# Nanobody variants at a helix and strand surface of NAD(+) synthetase

The nanobody covers a patch of NH(3)-dependent NAD(+) synthetase (nadE) from Coprothermobacter proteolyticus where a helix lies beside a strand. The helix presents both positive and negative side chains, while the strand offers backbone hydrogen-bonding groups, nonpolar surface and a lysine.

Target sequence: MNTAMEETQRIEQFLRKALVSERKHGYLIGVSGGLDSAVVLKLLVQAVGKENVLGLILPDRDTEKKSTTLARSLLEQEKVPYKVISMTPLLRHLGVYKDMPLFLLPTRGLKESIVRRFYNDYTKKLNKPVFFAQWEEPPTQLPYFYEGIAYYRIKHRVRMATLYYYAEKNDYLLVGCTNLSERLIGFYVKYGDDVCDVAPIAHLYKTEVRQLSEYLSVPEDIRNRPPSPDLIPGITDEYSLGINYETLDQILAGLEEGKTAEDLKQLFPADIVELVINQVKFTQKLEGKPYMLKRA

Starting nanobody sequence: DVQLVESGGGLVQPGGSLRLSCAASGFNFDDYAVGWFRQAPGKEREFIGAIAYSGQSTYYAVSEKGRFTISRDNSKNTLYLQMNSLRPEDTAVYYCAAQEGWYDLEDSSQFRYWGQGTLVTVSS

Predicted complex (target, then binder):
Amino acid sequence: MNTAMEETQRIEQFLRKALVSERKHGYLIGVSGGLDSAVVLKLLVQAVGKENVLGLILPDRDTEKKSTTLARSLLEQEKVPYKVISMTPLLRHLGVYKDMPLFLLPTRGLKESIVRRFYNDYTKKLNKPVFFAQWEEPPTQLPYFYEGIAYYRIKHRVRMATLYYYAEKNDYLLVGCTNLSERLIGFYVKYGDDVCDVAPIAHLYKTEVRQLSEYLSVPEDIRNRPPSPDLIPGITDEYSLGINYETLDQILAGLEEGKTAEDLKQLFPADIVELVINQVKFTQKLEGKPYMLKRA
Amino acid sequence: DVQLVESGGGLVQPGGSLRLSCAASGFNFDDYAVGWFRQAPGKEREFIGAIAYSGQSTYYAVSEKGRFTISRDNSKNTLYLQMNSLRPEDTAVYYCAAQEGWYDLEDSSQFRYWGQGTLVTVSS
Repeated sequence: MNTAMEETQRIEQFLRKALVSERKHGYLIGVSGGLDSAVVLKLLVQAVGKENVLGLILPDRDTEKKSTTLARSLLEQEKVPYKVISMTPLLRHLGVYKDMPLFLLPTRGLKESIVRRFYNDYTKKLNKPVFFAQWEEPPTQLPYFYEGIAYYRIKHRVRMATLYYYAEKNDYLLVGCTNLSERLIGFYVKYGDDVCDVAPIAHLYKTEVRQLSEYLSVPEDIRNRPPSPDLIPGITDEYSLGINYETLDQILAGLEEGKTAEDLKQLFPADIVELVINQVKFTQKLEGKPYMLKRA
Repeated sequence: DVQLVESGGGLVQPGGSLRLSCAASGFNFDDYAVGWFRQAPGKEREFIGAIAYSGQSTYYAVSEKGRFTISRDNSKNTLYLQMNSLRPEDTAVYYCAAQEGWYDLEDSSQFRYWGQGTLVTVSS
């Protein structure tokens, strides 16, 4: 990555160019209360002005209250217009909340405890963190495994549909907040949070986004939060991955530099290196379009 | 069970002052932007101003230049409108309203919850 100042200028020019090229009036952004969307929001305001940005906060029943509070506070600080649209009625109507009977648990703390217990059990039975195992056929039937996958992924897809509706109503481009670390290991939902018109931080590792966040003066209470999709109680990014971002990004950067698996195993646990390398290869297969016949 | 209840309306002489209150219940007041509208007889409902969920930002209609002040007290779930230098043209039913967000504040359709109104009459 260039210096934070140089990289910020480069991204701002990219954002201005995209707006002119597509002949759009502004940018629509989903603001989660997390680091990546906060960095992108700051970049948008600097690039095109607060009057040309519209924020959406899209909580559901399981969204941590702090996430919505932080998102609202940031948008108000940046003087960006925003709407809050609860996804709960749509998700309830689809029956999503019945597939995972968390409503039977009276507190968020108890929900988090039970969810973490299931994740730990899955990790033991699958002999790897749940994120990496999700595409394998489980060796035994696990309770709520496929329901959990569907529960998690539908929330991203409902959010994506809502974001595009408001982008089109305003003749705005939808900006995405996915970073390079997430792209390389497939830590996104296909046809969900990976869908956007413009992706201004998709070339930056998570740790580089943290560096930009300091330069951009993103509030400390956002910068210091553990990364989380905030879709399932108790589950952060690093809990699901079983790897912290510092380690993950060093392995990914080493691969970018041309280091071999053997080189990386001198620096990091061999099992972690193999998990990351295999996931990167698998993710390349996922970056496809629908299977299509060629025209005869 | 959502309620917004305005109070403090009444008869006041031109040049006088009046303070309206709006008591909120049945929803989380701290998560909502809240504002005031009014409707004079035979006229359309008109935006007066709004205050953000935190109380740190206010927005006023251009026509209300400096005579009206909006405030809120989240500990009491109450919105206020201080009206000074009242004129006969300010005679209207005054409504409080709430929206979750901070968007297109002059558009009454963006506000989810509404009070029933309180009458203010400015006459000698």

All structures and changes in binding described here come from computation, not measurement. Residues are numbered sequentially along each chain, with no antibody numbering scheme. Each mutant is built from and compared with the reference, meaning the best design up to that point.

## CDR1 at the target helix

The D31->E mutant should bind the target more avidly than the reference, here the starting design. Binder D31 rests against target R72 and forms a salt bridge with it. Glutamate carries the same charge on a side chain one carbon longer, and in this model it keeps the packing but loses the bridge. These contacts do not explain the gain. E31 is carried forward.

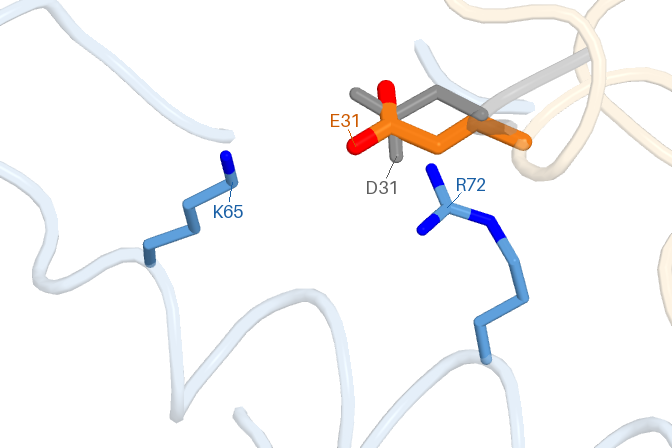
D31->E is shown with target K65 and R72, with the old side chain in gray, the new one in orange and target residues in blue. Throughout, dashed lines are the polar contacts of just the one model drawn; only those that persist from model to model count as bonds in the text.

## CDR3 along the target strand

The complex between the target and the W102->M mutant is predicted to be far less tight than the reference complex. Binder W102 lies against target Y82, and their backbones are hydrogen bonded. With methionine, the binder cannot be placed reliably. Methionine has the same backbone groups, so the loss probably reflects the broad, rigid tryptophan ring system, which a flexible chain replaces poorly.

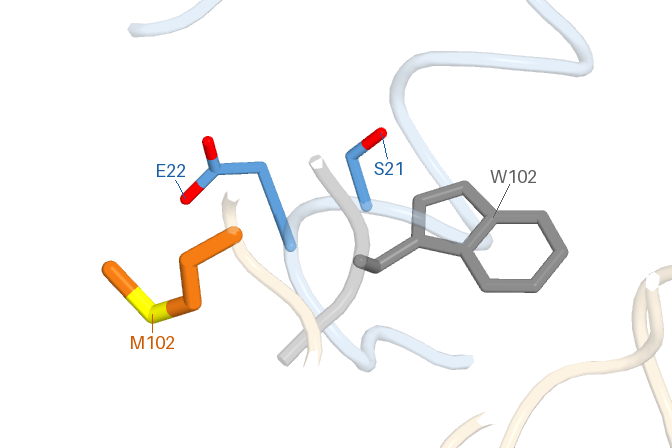
W102->M is shown with target S21 and E22, with the old binder overlaid on the new pose.

Y103->V in the binder, compared with the reference, produces much looser predicted binding. In the reference, Y103 contacts target L54 and K83 and hydrogen bonds to target N170. The mutant's binding geometry is uncertain, but valine is short and lacks a hydroxyl, so it likely gives up both the reach of the ring and the polar contact. Y103 stays.

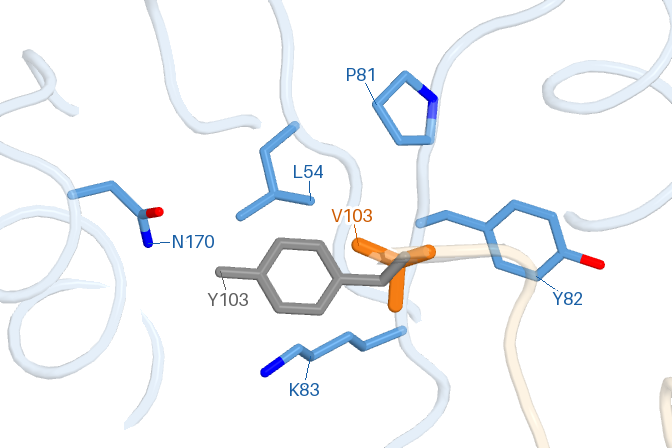
Y103->V is shown with target L54, P81, Y82, K83 and N170.

## CDR2 and the interface rim

For S57->F, the computed binding verdict is strongly unfavorable. Binder S57 only grazes target E76 and K79, and the phenylalanine mutant has no dependable placement on the target. Since serine contributes little direct contact, the cost may come from introducing a bulky, nonpolar ring beside charged residues.

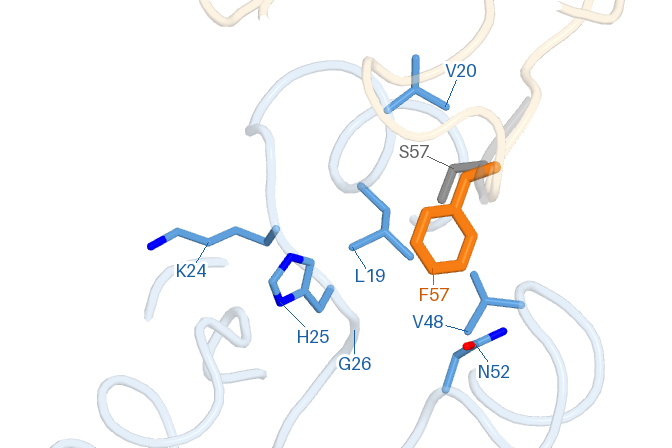
S57->F is shown with target L19, V20, K24, H25, G26, V48 and N52, with the old binder superimposed on the new pose.

Y53->N/S57->R greatly weakens predicted affinity for the target. Binder Y53 lies across target R72 and E76 and hydrogen bonds to the backbone of target S73, whereas binder S57 is peripheral. How the double mutant would sit is unresolved. Asparagine removes the ring, and arginine adds bulk and positive charge near target E76 and K79. Either edit could be responsible, and neither is kept.

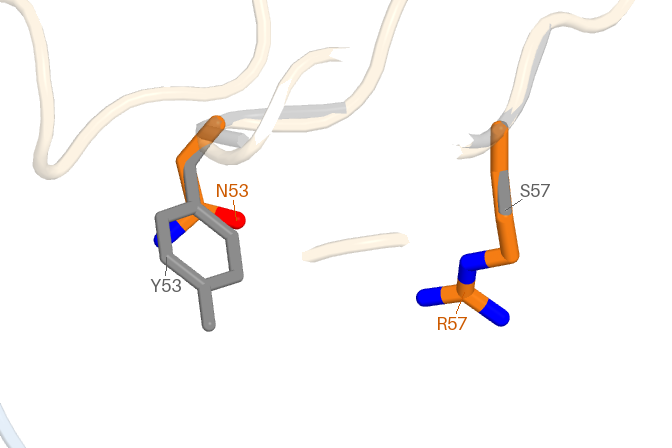
Y53->N/S57->R is shown with the old binder overlaid on the new pose and no target residue near enough to draw.

## Aromatic and polar positions in CDR2 and CDR3

The W102->F mutant should bind the target far less avidly than the reference. Phenylalanine preserves an aromatic ring at the position that meets target Y82, yet no trustworthy arrangement of the complex emerges. Together with the methionine result, this suggests that being hydrophobic or aromatic is insufficient here, and that the size and shape of tryptophan matter.

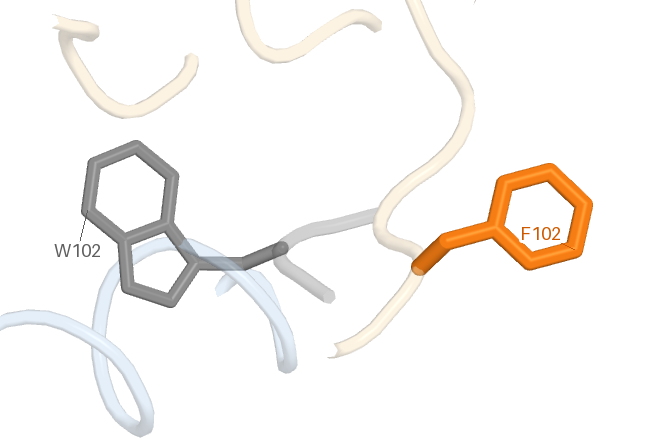
W102->F is shown with the old binder superimposed on the new pose and no target residue within drawing range.

The complex between the target and the Q56->H/Q110->E mutant is predicted to be tighter than the reference complex. Binder position 56 in CDR2 makes only glancing contact with target E76, before and after. In CDR3, the hydrogen bond from Q110 to target K83 becomes a salt bridge, as glutamate adds a complementary charge in nearly the same shape. That is a plausible source of the gain, although the edits are not tested separately. Both are carried forward.

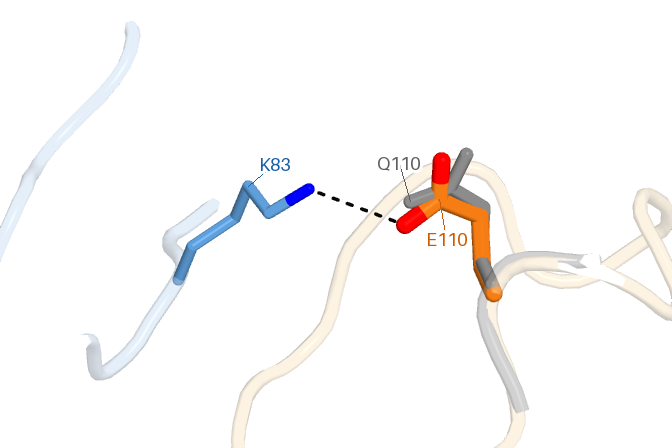
Q110->E is shown with target K83.

Y53->Q in the binder, compared with this new reference, produces looser predicted binding. Glutamine still leans on target R72 and finds a hydrogen bond to target Y82. However, it loses the tyrosine's packing against target E76 and its hydrogen bonds to E76 and the S73 backbone. Elsewhere, binder S54 gains a backbone hydrogen bond to target E76, while binder E100 loses its salt bridge with target R72. The new bonds apparently do not compensate for the ring's fit along the helix, and Y53 stays.

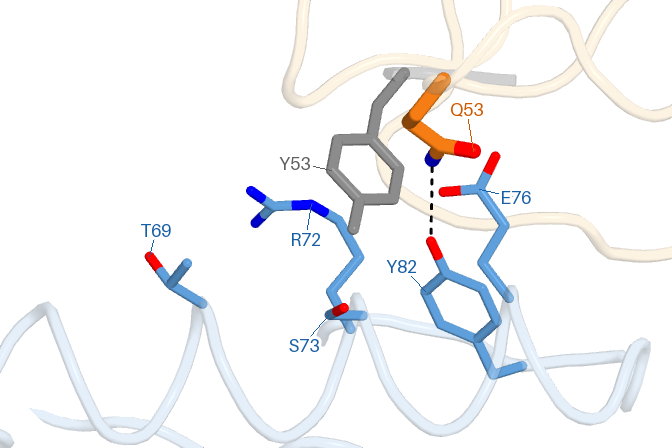
Y53->Q is shown with target T69, R72, S73, E76 and Y82.

For E100->F, the predicted effect on binding is very unfavorable. Binder E100 in CDR3 engages both parts of the site: it forms a salt bridge with target R72 on the helix, and it packs and pairs backbones with target V84 on the strand. The mutant yields no convincing bound structure. Phenylalanine cannot pair with the arginine's charge, and its bulk may also disturb the backbone pairing.

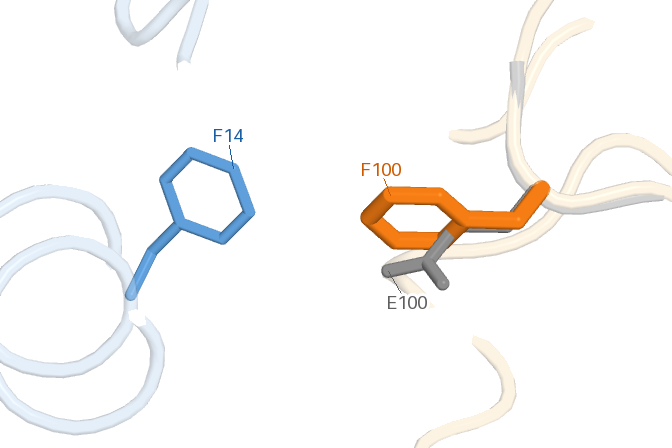
E100->F is shown with target F14, with the old binder overlaid on the new pose.

## Loop positions beside target E76 and the strand

A52->S improves predicted affinity for the target. Binder A52 in CDR2 only brushes target E76, whereas serine hydrogen bonds to it. The added hydroxyl likely helps by giving the carboxylate another donor with very little extra volume. S52 joins the reference.

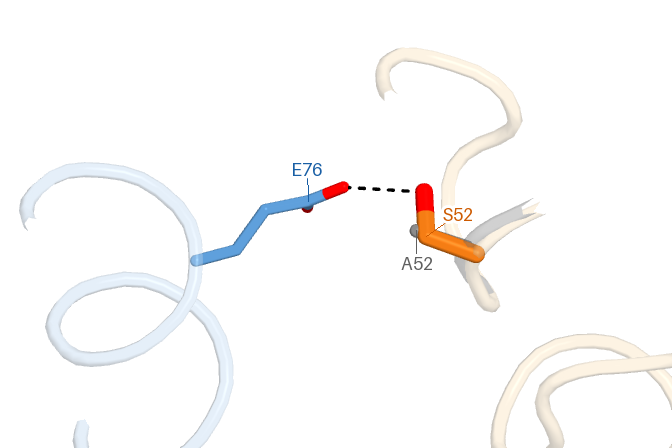
A52->S is shown with target E76.

The G101->N mutant should bind the target much less avidly than the reference. Binder G101, between E100 and W102, has only light contact with target Y82, K83 and V84. Asparagine packs against K83 and hydrogen bonds to the V84 backbone, and binder Y53 gains contact with target S73. However, binder E100 loses both its backbone pairing with V84 and its salt bridge with target R72, and Y53 loses its hydrogen bond to target E76. A side chain here seems to make its own contacts at the expense of more valuable ones.

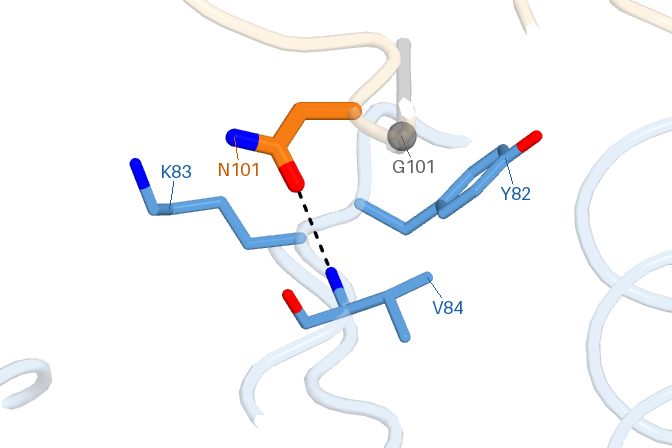
G101->N is shown with target Y82, K83 and V84.

The complex between the target and the H56->K/G101->Y mutant is expected to be far looser than the reference complex. Binder H56 skims target E76 and binder G101 skims the strand, but the contacts of their replacements cannot be assigned with confidence. Crowding by tyrosine would agree with the asparagine result, though lysine may also contribute. The reference is unchanged.

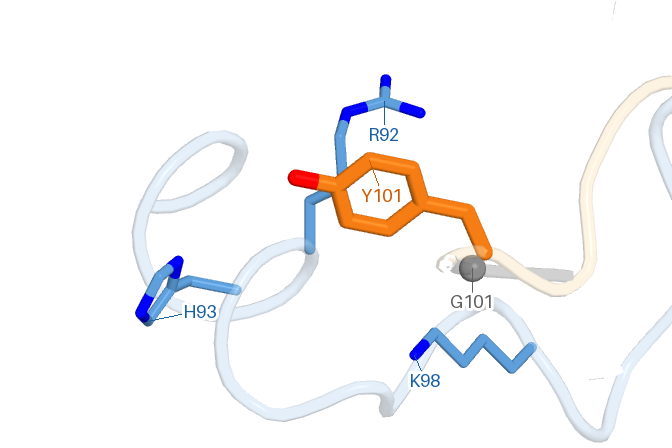
G101->Y is shown with target R92, H93 and K98, with the old binder superimposed on the new pose.

## The helix face and target K83

Y53->W in the binder, compared with the reference, produces much looser modelled binding. Tryptophan spreads over target T69, R72 and S73 and still hydrogen bonds to target E76, while binder S57 gains packing and hydrogen bonds with E76. Position 53 nevertheless loses its own packing against E76 and its bond to the S73 backbone, as it does with glutamine. Those contacts may be what favors tyrosine, but they do not readily explain the size of the drop. Y53 is retained.

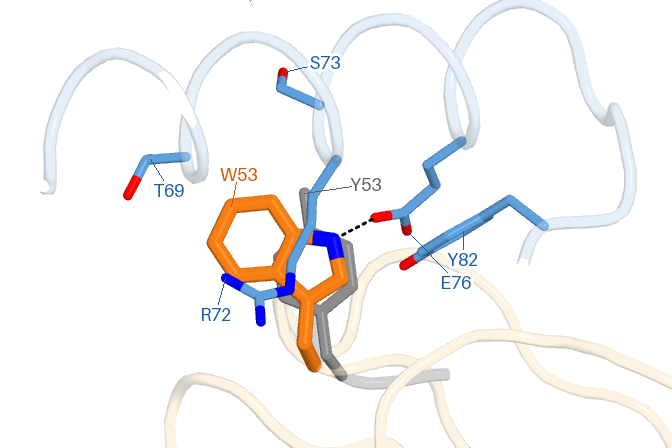
Y53->W is shown with target T69, R72, S73, E76 and Y82.

For E110->Y, the computed binding verdict is sharply unfavorable. The edit removes the binder charge that pairs with target K83, and the mutant's position on the target becomes uncertain. Earlier references accommodate neutral glutamine here, so the ring's bulk probably matters in addition to the lost salt bridge. E110 stays.

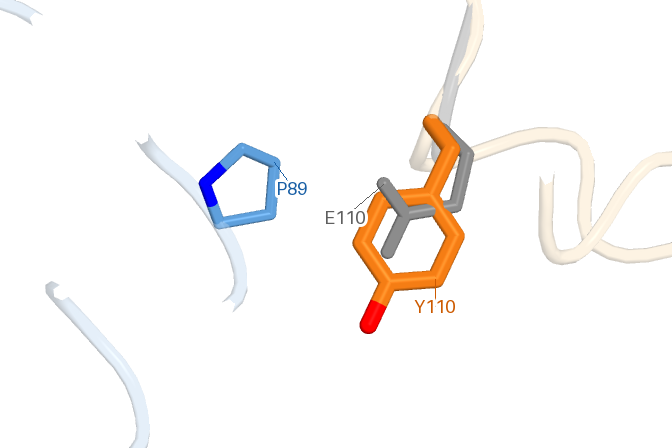
E110->Y is shown with target P89, with the old binder overlaid on the new pose.

## The whole interface

The best design overall carries D31->E/A52->S/Q56->H/Q110->E. It is predicted to bind far better than the starting nanobody, and its interface is modelled with moderate confidence.

Final nanobody sequence: DVQLVESGGGLVQPGGSLRLSCAASGFNFDEYAVGWFRQAPGKEREFIGAISYSGHSTYYAVSEKGRFTISRDNSKNTLYLQMNSLRPEDTAVYYCAAQEGWYDLEDSSEFRYWGQGTLVTVSS

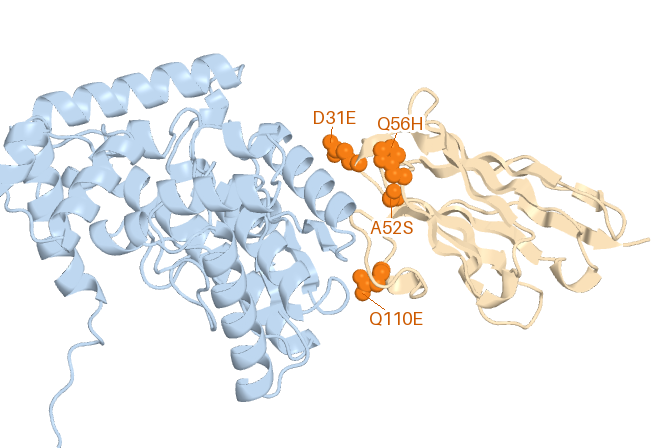
The whole final complex is shown with the target in pale blue, the binder in pale orange and side chains that differ from the start as orange spheres.

Along the helix, the predictions favor acidic binder residues opposite the target's basic ones. In the final model, binder E31 forms a salt bridge with target K65 while resting on target R72, and binder E100 pairs with R72. Target E76 is best served by hydroxyl groups, from the small binder residues S52 and S54 and from Y53, whose ring also lies along the helix. Histidine is accommodated at binder position 56, with no demonstrated benefit of its own.

Along the strand, the predictions favor backbone pairing of binder E100 and W102 with target V84 and Y82, with glycine between them at binder position 101. They also favor tyrosine at 103, reaching target L54, K83 and N170, and probably a negative charge at 110 opposite K83. The changes to avoid are smaller side chains at binder positions 102 and 103, aromatic rings at 57, 100 and 110, added bulk at 101, and replacement of Y53. On this surface, modest polar edits that preserve the aromatic packing and backbone pairing give the best predicted binding.